# A nanobody against a tail fiber assembly protein

The target is a tail fiber assembly protein from Enterobacteriaceae, possibly a single domain of it. The nanobody is modelled against a mostly helical site that mixes hydrophobic and charged side chains.

Target sequence: MFKDGAVIKRIYTADEQQQQAESQKAALLSEAESVIQPLERAVRLNMATDEERSRLEAWERYSVLVSRVDPGKS

Starting nanobody: QLQLVESGGGLVQAGGSMRLSCAASGTEVIFEMGWHRQAPGKQRELVAKIEVDRPDYDDSVKGRFTISRDNTKNTVYLQMNSLKVEDTAVYYCAAKLPPDSPIDYWGQGTQVTVSS

Folding the sequences together gives this model.
Amino acid sequence: MFKDGAVIKRIYTADEQQQQAESQKAALLSEAESVIQPLERAVRLNMATDEERSRLEAWERYSVLVSRVDPGKS
Amino acid sequence: QLQLVESGGGLVQAGGSMRLSCAASGTEVIFEMGWHRQAPGKQRELVAKIEVDRPDYDDSVKGRFTISRDNTKNTVYLQMNSLKVEDTAVYYCAAKLPPDSPIDYWGQGTQVTVSS
């Protein structure tokens, strides 16, 4: 990996760049879902605080934005 | 790695208009983009922000300023109309990537000067 303390930077192909973008999108959606699911539960059970309701709306808006990213466009 | 580049500032007469632009140079998905300002001797204060598609404005600029966003380009705009001398400040672009992020990204600022 390292030679003489230098970091060797790899040049990525278009296919590899698309795979990285697809993986990033999937990771962001997974993170959003992990935050959203317990907050949705709290709201459905009428156990949510005002802060939790606001946080749920924010993450839902973010997840919609992430879902619309097209990793095939460069 | 996210870099914010502002443009559009300058000198304008009171009653005039000015449009600020800010582009994010990375490929990140950004939840919130917005504008803050700092006048001499004052604290930096929120002017307007937009969470995906939902704008929010400080009361002092409502009806005069409009924030808009092109999510496909990660670019935010601030249209400033009916400018007042009190709007004179350095305007900073800001971004927050996921909601809850404790870290805001900031541009270098652009001077807006409103003369009477």
């Amino acid at each position: 990996m390292f030679k003489d303390g230098a970091v060797i930077k790899r040049i990525y192909t278009a296919d590899e760049q698309q795979q990285q973008a697809e993986s990033q999108k999937a990771a962001l959606l997974s993170e959003a879902e992990s935050v959203i699911q317990p907050l949705e539960r709290a709201v459905r059970l009428n156990m949510a605080t005002d802060e939790e309701r606001s946080r749920l709306e924010a993450w839902e808006r973010y997840s919609v934005l992430v879902s619309r990213v097209d990793p095939g466009k460069s | 790695q996210l870099q914010l580049v502002e443009s559009g500032g300058g000198l304008v007469q009171a009653g005039g208009s000015m449009r600020l632009s800010c582009a994010a140079s990375g490929t990140e998905v950004i939840f919130e983009m917005g504008w803050h300002r700092q006048a001499p001797g004052k604290q930096r204060e929120l002017v307007a922000k937009i969470e995906v598609d939902r704008p929010d404005y400080d009361d002092s600029v409502k009806g005069r300023f409009t924030i808009s966003r092109d999510n496909t380009k990660n670019t935010v705009y601030l249209q400033m109309n009916s400018l007042k001398v009190e709007d004179t400040a350095v305007y900073y672009c800001a971004a927050k990537l996921p909601p809850d992020s404790p870290i805001d990204y900031w541009g270098q600022g652009t001077q807006v000067t409103v003369s009477s």

All structures and binding changes here come from computational prediction, not from experiments. Numbering runs sequentially along each chain, without an antibody scheme. Each mutant is made from the incumbent, the best design so far, and compared with it.

## CDR1 at target A58 and Y62

F31R replaces a CDR1 phenylalanine that rests on target A58 and Y62. The mutant is predicted to bind far worse. It cannot be placed reliably on the target, so the reason is only an inference: a flexible, charged side chain probably suits this nonpolar patch poorly.

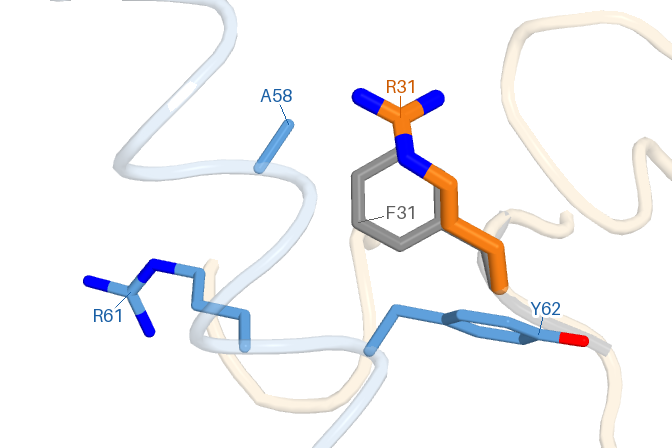
F31R laid onto the incumbent's pose, with the old side chain gray, the new one orange, and target A58, R61 and Y62 blue. Dashes in these pictures mark polar contacts in a single prediction; some don't hold up in repeat predictions, and the text doesn't count them.

F31E puts the opposite charge in place of the same ring on target A58 and Y62. It also ranks far lower, again without a dependable binding mode. Since both charges fare badly, the likely costs are losing the ring and burying a group that prefers water.

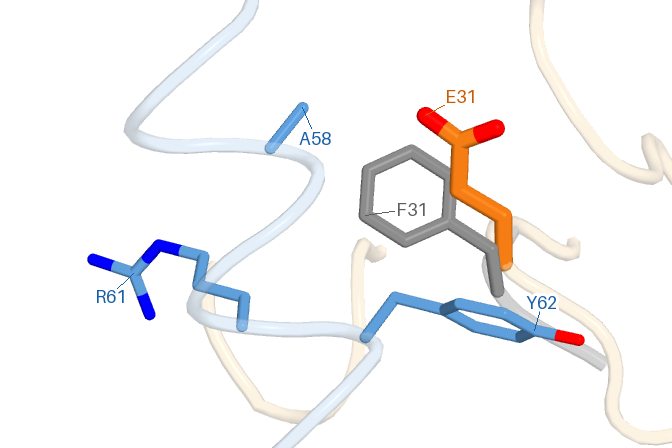
F31E laid onto the incumbent's pose, beside target A58, R61 and Y62.

## CDR3 and CDR2 along the target helix

P98N and D100E change CDR3 together. P98 lies against target W59 and Y62, while D100 packs against R55 and W59, with a salt bridge to the former and a hydrogen bond to the latter. The mutant is predicted to bind better and becomes the incumbent. Both new residues keep those contacts, and binder V29 loses target Y62 and V66, so the contacts do not explain the gain.

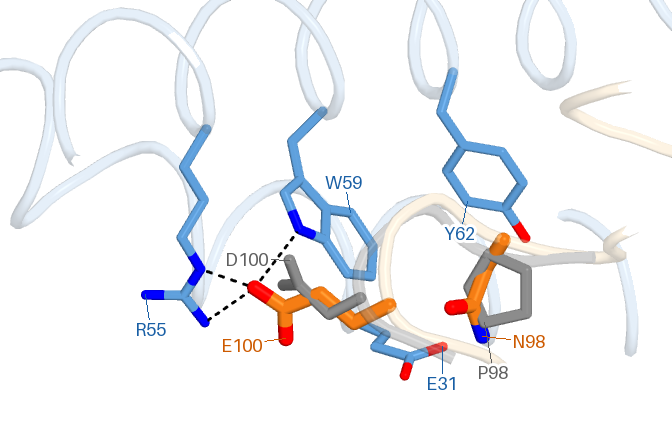
P98N and D100E with target E31, R55, W59 and Y62.

R54Y changes a CDR2 arginine that forms a salt bridge with target E57 and leans on R61 despite their like charges. It comes out behind in the prediction. Tyrosine still touches R61 but cannot form the salt bridge, which suggests that pairing with E57 is worth more than relieving the repulsion.

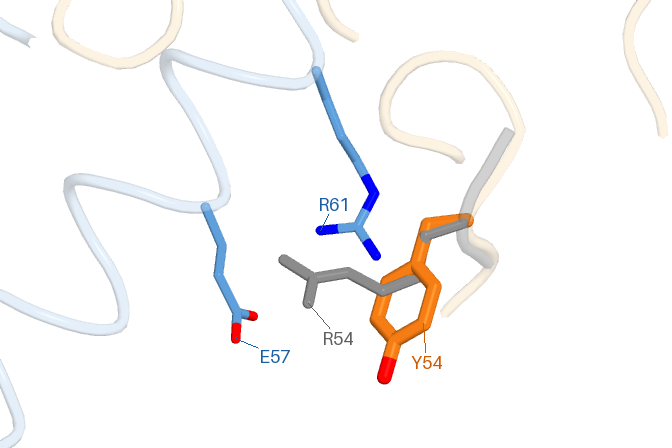
R54Y beside target E57 and R61.

E28D, E51D and E100Y come together. Binder E28 has no steady partner, binder E51 only grazes target R61, and E100 holds target R55 and W59. The mutant ranks far lower. D28 brushes target V69 and S74, and D51 gains a salt bridge to R61. Y100 keeps the packing and hydrogen-bonds to R55, but loses the salt bridge and the hydrogen bond to W59. Removing that acid is a plausible cause, though it is not tested alone.

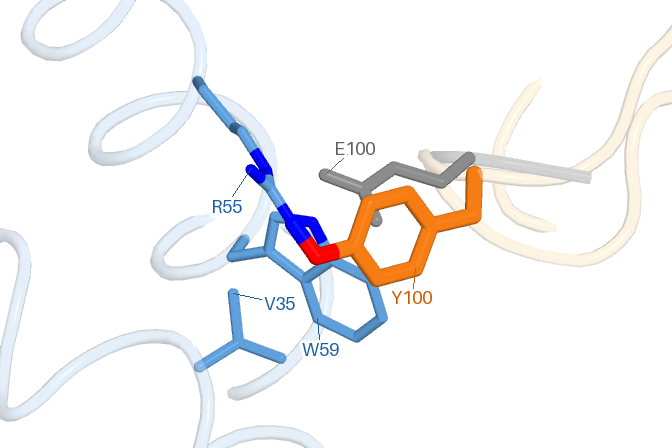
E100Y with target V35, R55 and W59.

P99V replaces the CDR3 proline nestled against target A58, W59 and Y62. Predicted binding is essentially unchanged, and the incumbent stays. Valine covers the same residues, while binder T27 picks up target S74 and binder N98 loses W59. Another compact, nonpolar side chain apparently serves as well as proline.

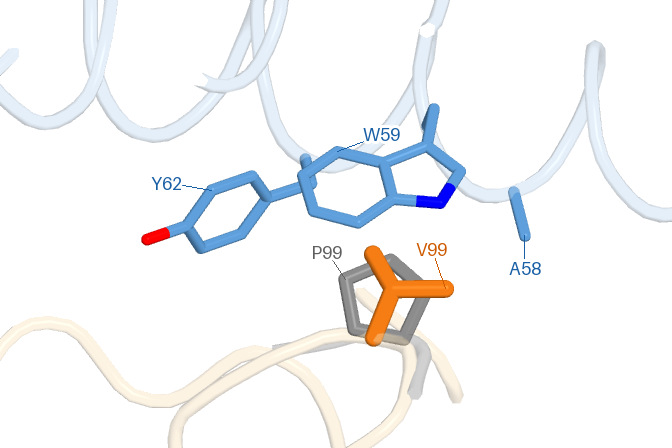
P99V against target A58, W59 and Y62.

## Around target Y62

F31Y, N98K and E100D are combined. F31 sits on target A58 and Y62, N98 on W59 and Y62, and E100 bonds to R55 and W59. The set is predicted to stabilize the complex, and all three mutations carry forward. Y31 and the restored D100 keep their predecessors' contacts. K98 retains the aromatic packing and adds packing and a salt bridge with target E31. Lysine can lay its hydrocarbon stem along rings while its tip reaches an acid, which may explain the gain, but the credit cannot be separated.

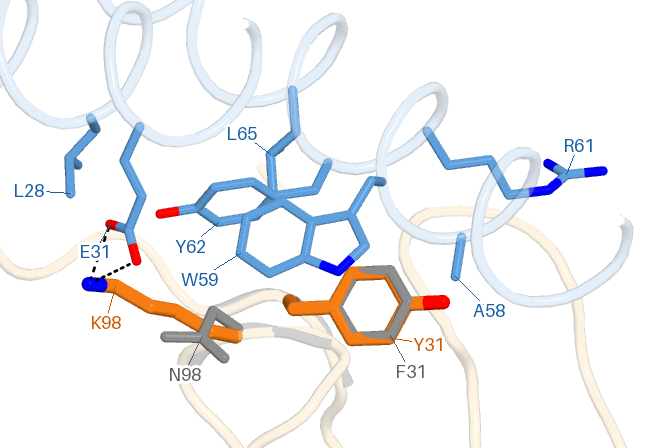
N98K and F31Y among target L28, E31, A58, W59, R61, Y62 and L65.

Y31T and V52T put threonines where Y31 meets target A58 and Y62 and where V52, in CDR2, meets R61 and L65. The pair is predicted to bind far worse. T31 keeps only Y62, and T52 trades its packing for a hydrogen bond to R61. Binder V29 moves from target L28 to Y62 and V66, and the salt bridges from binder D53 to R61 and binder R54 to E57 disappear. Reduced nonpolar packing may unsettle the neighboring contacts.

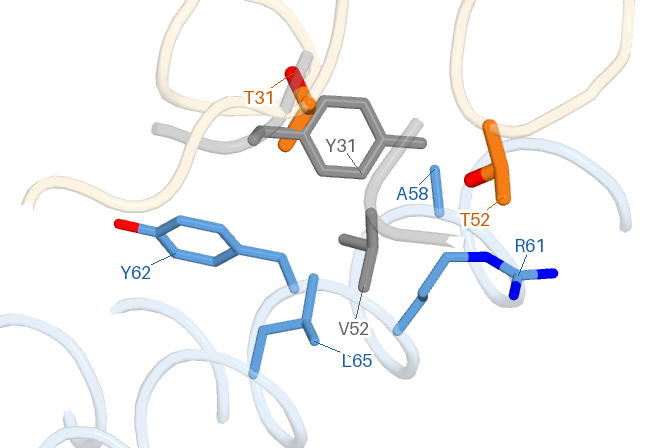
Y31T and V52T with target A58, R61, Y62 and L65.

Y31F removes only the hydroxyl from the ring on target A58 and Y62. The mutant ranks about level, so Y31 stays. Phenylalanine makes the same contacts, and binder R54 adds packing against target E57. The hydroxyl seems dispensable, which points to the CDR3 mutations as the source of the earlier gain.

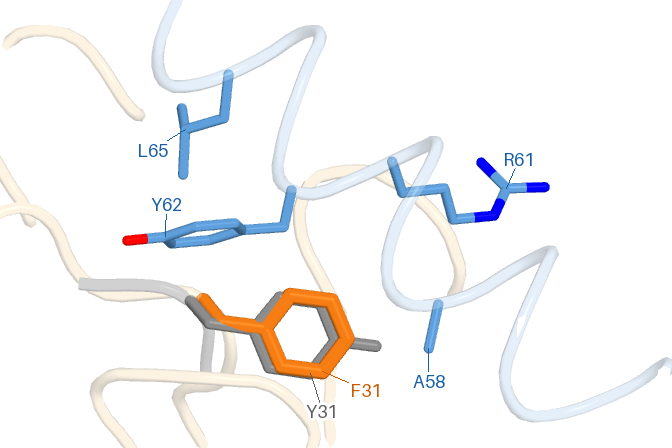
Y31F near target A58, R61, Y62 and L65.

Y31I swaps that ring on target A58 and Y62 for a branched aliphatic side chain. It comes out far behind in the prediction. I31 touches R61 and Y62, leaving A58 to binder E51. Hydrophobicity alone appears insufficient, and the reach and flat face of an aromatic ring probably matter.

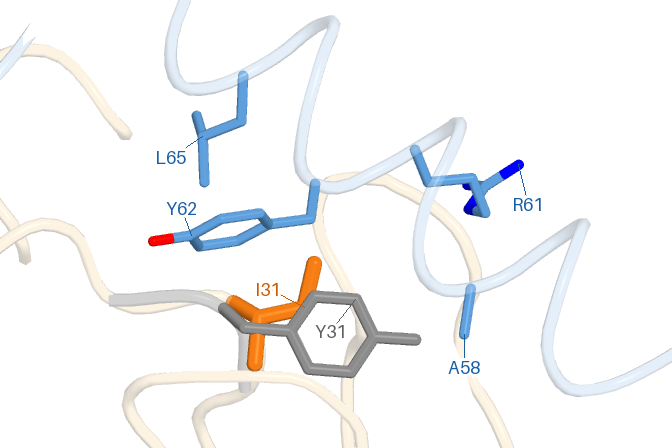
Y31I near target A58, R61, Y62 and L65.

## The loops facing target R61 and W59

V52W and R54Y bring aromatics into CDR2, where V52 contacts target R61 and L65, and R54 contacts E57 and R61. They are predicted to destabilize the complex greatly. W52 keeps valine's partners and Y54 touches R61, but the loop's salt bridges are gone. Binder V29 also loses target L65, and Y31 loses A58, as though the added bulk pushes CDR1 out of place.

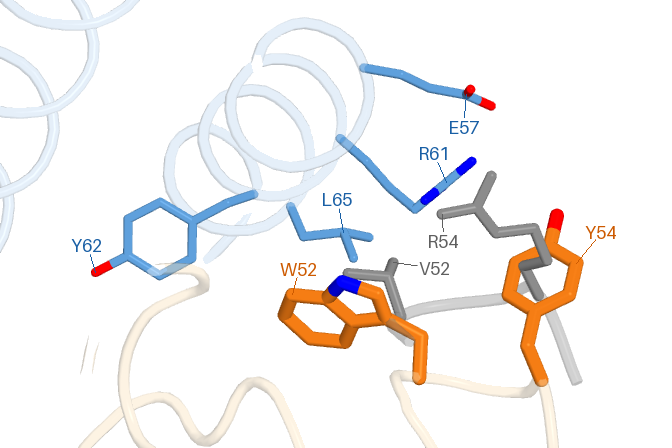
V52W and R54Y with target E57, R61, Y62 and L65.

D53P and R54V replace the CDR2 residues that form salt bridges with target R61 and E57, respectively. The mutant ranks far lower. Both new side chains merely skim R61, binder V52 lets go of R61, and framework N71 lets go of target L65. Lost charge pairing is the likely reason, and proline may also distort the loop.

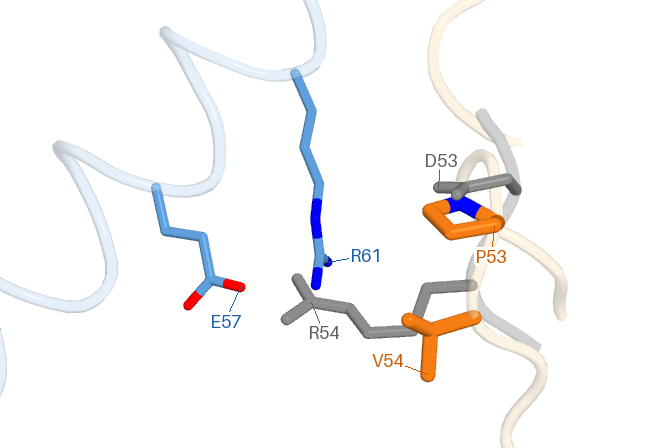
D53P and R54V beside target E57 and R61.

R54N, L97Y and P99W span CDR2 and CDR3. R54 pairs with target E57, L97 makes only glancing contact with Y62, and P99 fits against A58, W59 and Y62. Predicted binding is far worse, and no trustworthy arrangement emerges. Tryptophan may crowd the proline's space and asparagine lacks arginine's charge, but no single mutation can be blamed.

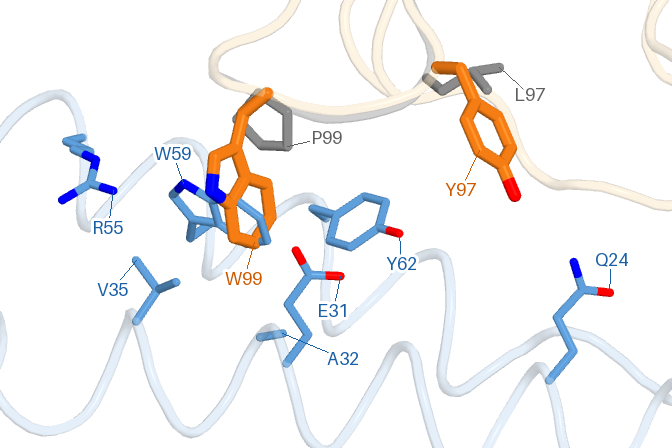
P99W and L97Y laid onto the incumbent's pose, near target E31, V35, R55, W59 and Y62.

D53E lengthens the acid paired with target R61, and K98H replaces the lysine on target E31, W59 and Y62. The mutant ranks lower. E53 keeps its salt bridge, whereas H98 touches only Y62, and binder D100 loses its packing against R55. The contacts point toward the shorter, mostly neutral histidine, although a cost from D53E is not excluded.

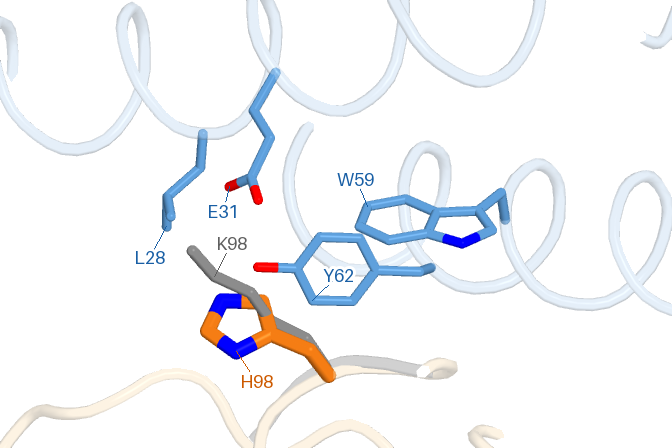
K98H with target L28, E31, W59 and Y62.

V52T, L97G and P99D alter the valine on target R61 and L65, the leucine at the edge of Y62, and the proline on A58, W59 and Y62. The mutant falls far behind in the prediction, with a placement too uncertain to read. Each mutation removes nonpolar surface, and plausible further costs are a looser CDR3 from glycine and a buried charge from aspartate.

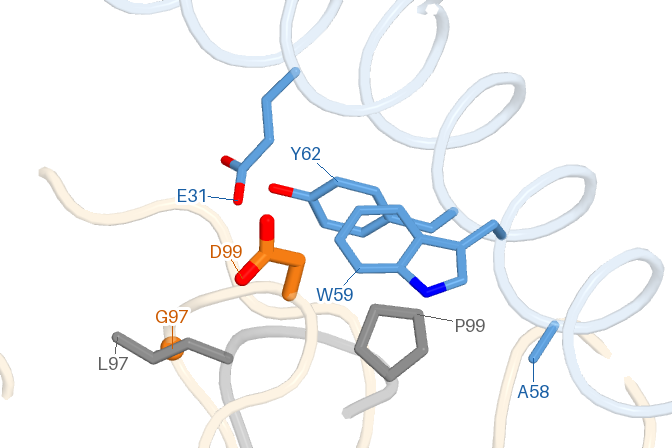
P99D and L97G laid onto the incumbent's pose, beside target E31, A58, W59 and Y62.

P99F changes only the proline on target A58, W59 and Y62. It is predicted to bind far worse, and the nanobody finds no convincing position. Since valine is tolerated here in an earlier incumbent, size is the likely problem: the space seems too tight for an aromatic ring.

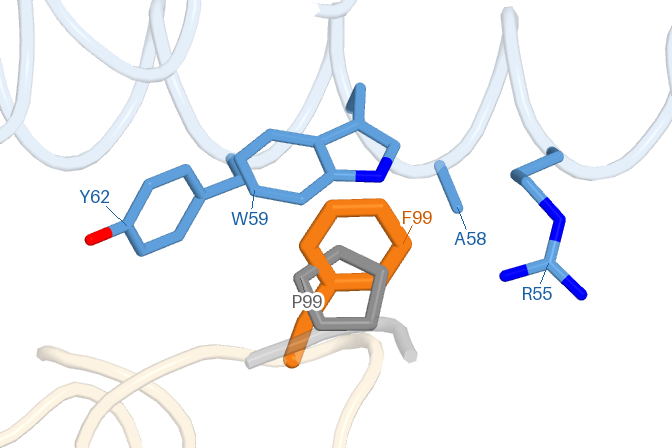
P99F with target R55, A58, W59 and Y62.

## CDR1 near target L28, and the charged contacts

V29Y enlarges a CDR1 residue that touches target L28 and L65. The mutant comes out ahead in the prediction and becomes the incumbent. Y29 keeps L28, leaves L65 and reaches target Q24, K25, V66 and V69. Binder E28 also settles against V69, while framework N71 loses L65. The ring probably helps by spanning helical surfaces that valine is too short to cover.

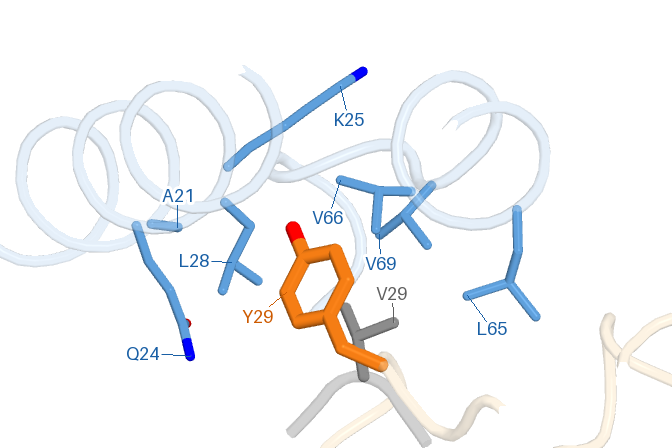
V29Y among target A21, Q24, K25, L28, L65, V66 and V69.

Y31I, R54W and D100W replace the ring on target A58 and Y62 and the salt-bridge partners of target E57 and R55. The mutant ranks far lower, and the nanobody shifts. I31 keeps only Y62, W54 lands on target L65, and W100 lies on target E51, S54, R55 and A58. Binder Y29 loses target Q24 and K25. The cost of Y31I alone is already large, and the tryptophans' new packing evidently does not compensate.

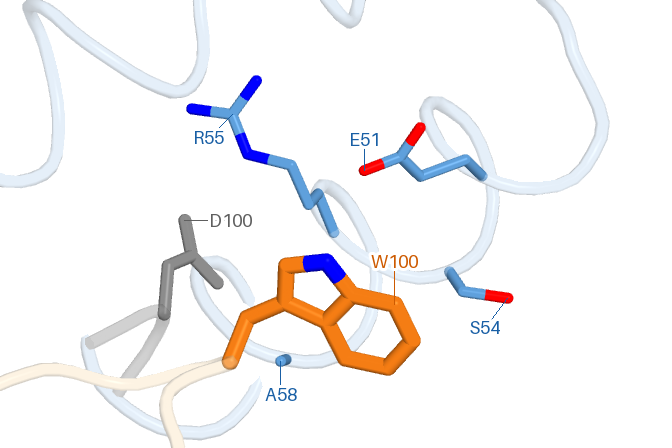
D100W with the incumbent laid onto the mutant's pose, near target E51, S54, R55 and A58.

Y29F, R54K and D100N each introduce a close chemical relative. Y29 spans target Q24, K25, L28, V66 and V69, R54 pairs with E57, and D100 holds R55 and W59. The set is predicted to destabilize the complex greatly. The nanobody moves, leaving F29 on target Y62, L65, V66 and V69. K54 scarcely reaches R61, and N100 only brushes R55 and W59, although binder E51 gains a salt bridge to R61. The original salt bridges may help set the orientation, but their loss cannot be separated from that of the Y29 hydroxyl.

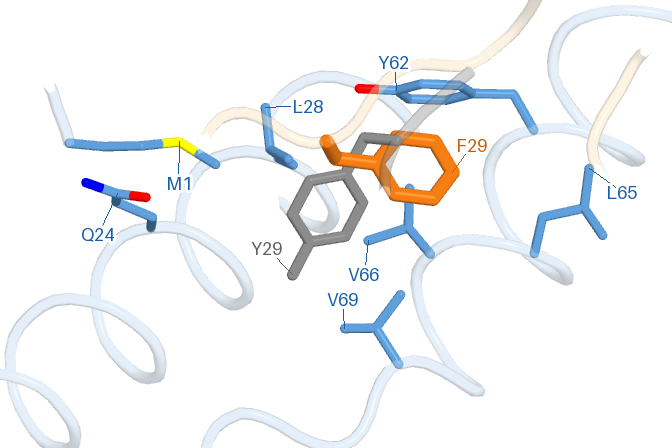
Y29F with target M1, Q24, L28, Y62, L65, V66 and V69.

## The whole interface

The best design overall is the incumbent produced by V29Y. It differs from the start by V29Y, F31Y and P98K, ranks far higher, and has a confidently predicted interface.

Final nanobody: QLQLVESGGGLVQAGGSMRLSCAASGTEYIYEMGWHRQAPGKQRELVAKIEVDRPDYDDSVKGRFTISRDNTKNTVYLQMNSLKVEDTAVYYCAAKLKPDSPIDYWGQGTQVTVSS

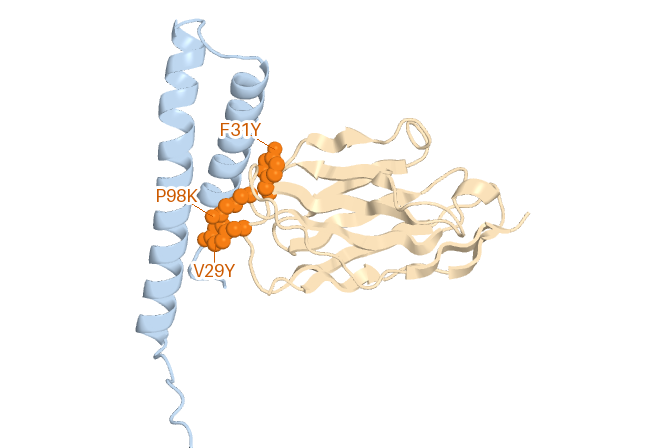
The final complex, with the target pale blue, the nanobody pale orange, and side chains that differ from the start as orange spheres.

The predictions favor a closely fitted nonpolar center. Binder position 31 does best with phenylalanine or tyrosine against target A58 and Y62. Position 99 suits a compact proline or valine against A58, W59 and Y62, and valine at 52 covers R61 and L65, though its replacements appear only in combinations. Position 29 has room for more, and tyrosine there extends the interface toward target Q24, K25 and V69.

Around this center, the predictions favor complementary charges: binder D53 for target R61, binder R54 for target E57, binder K98 for target E31, and aspartate or glutamate at 100 for target R55 and W59. Of these, only position 54 is probed by a single mutation. The modelled results argue against charged or non-aromatic residues at 31, bulky rings at 99, and giving up these salt bridges for extra hydrophobic bulk.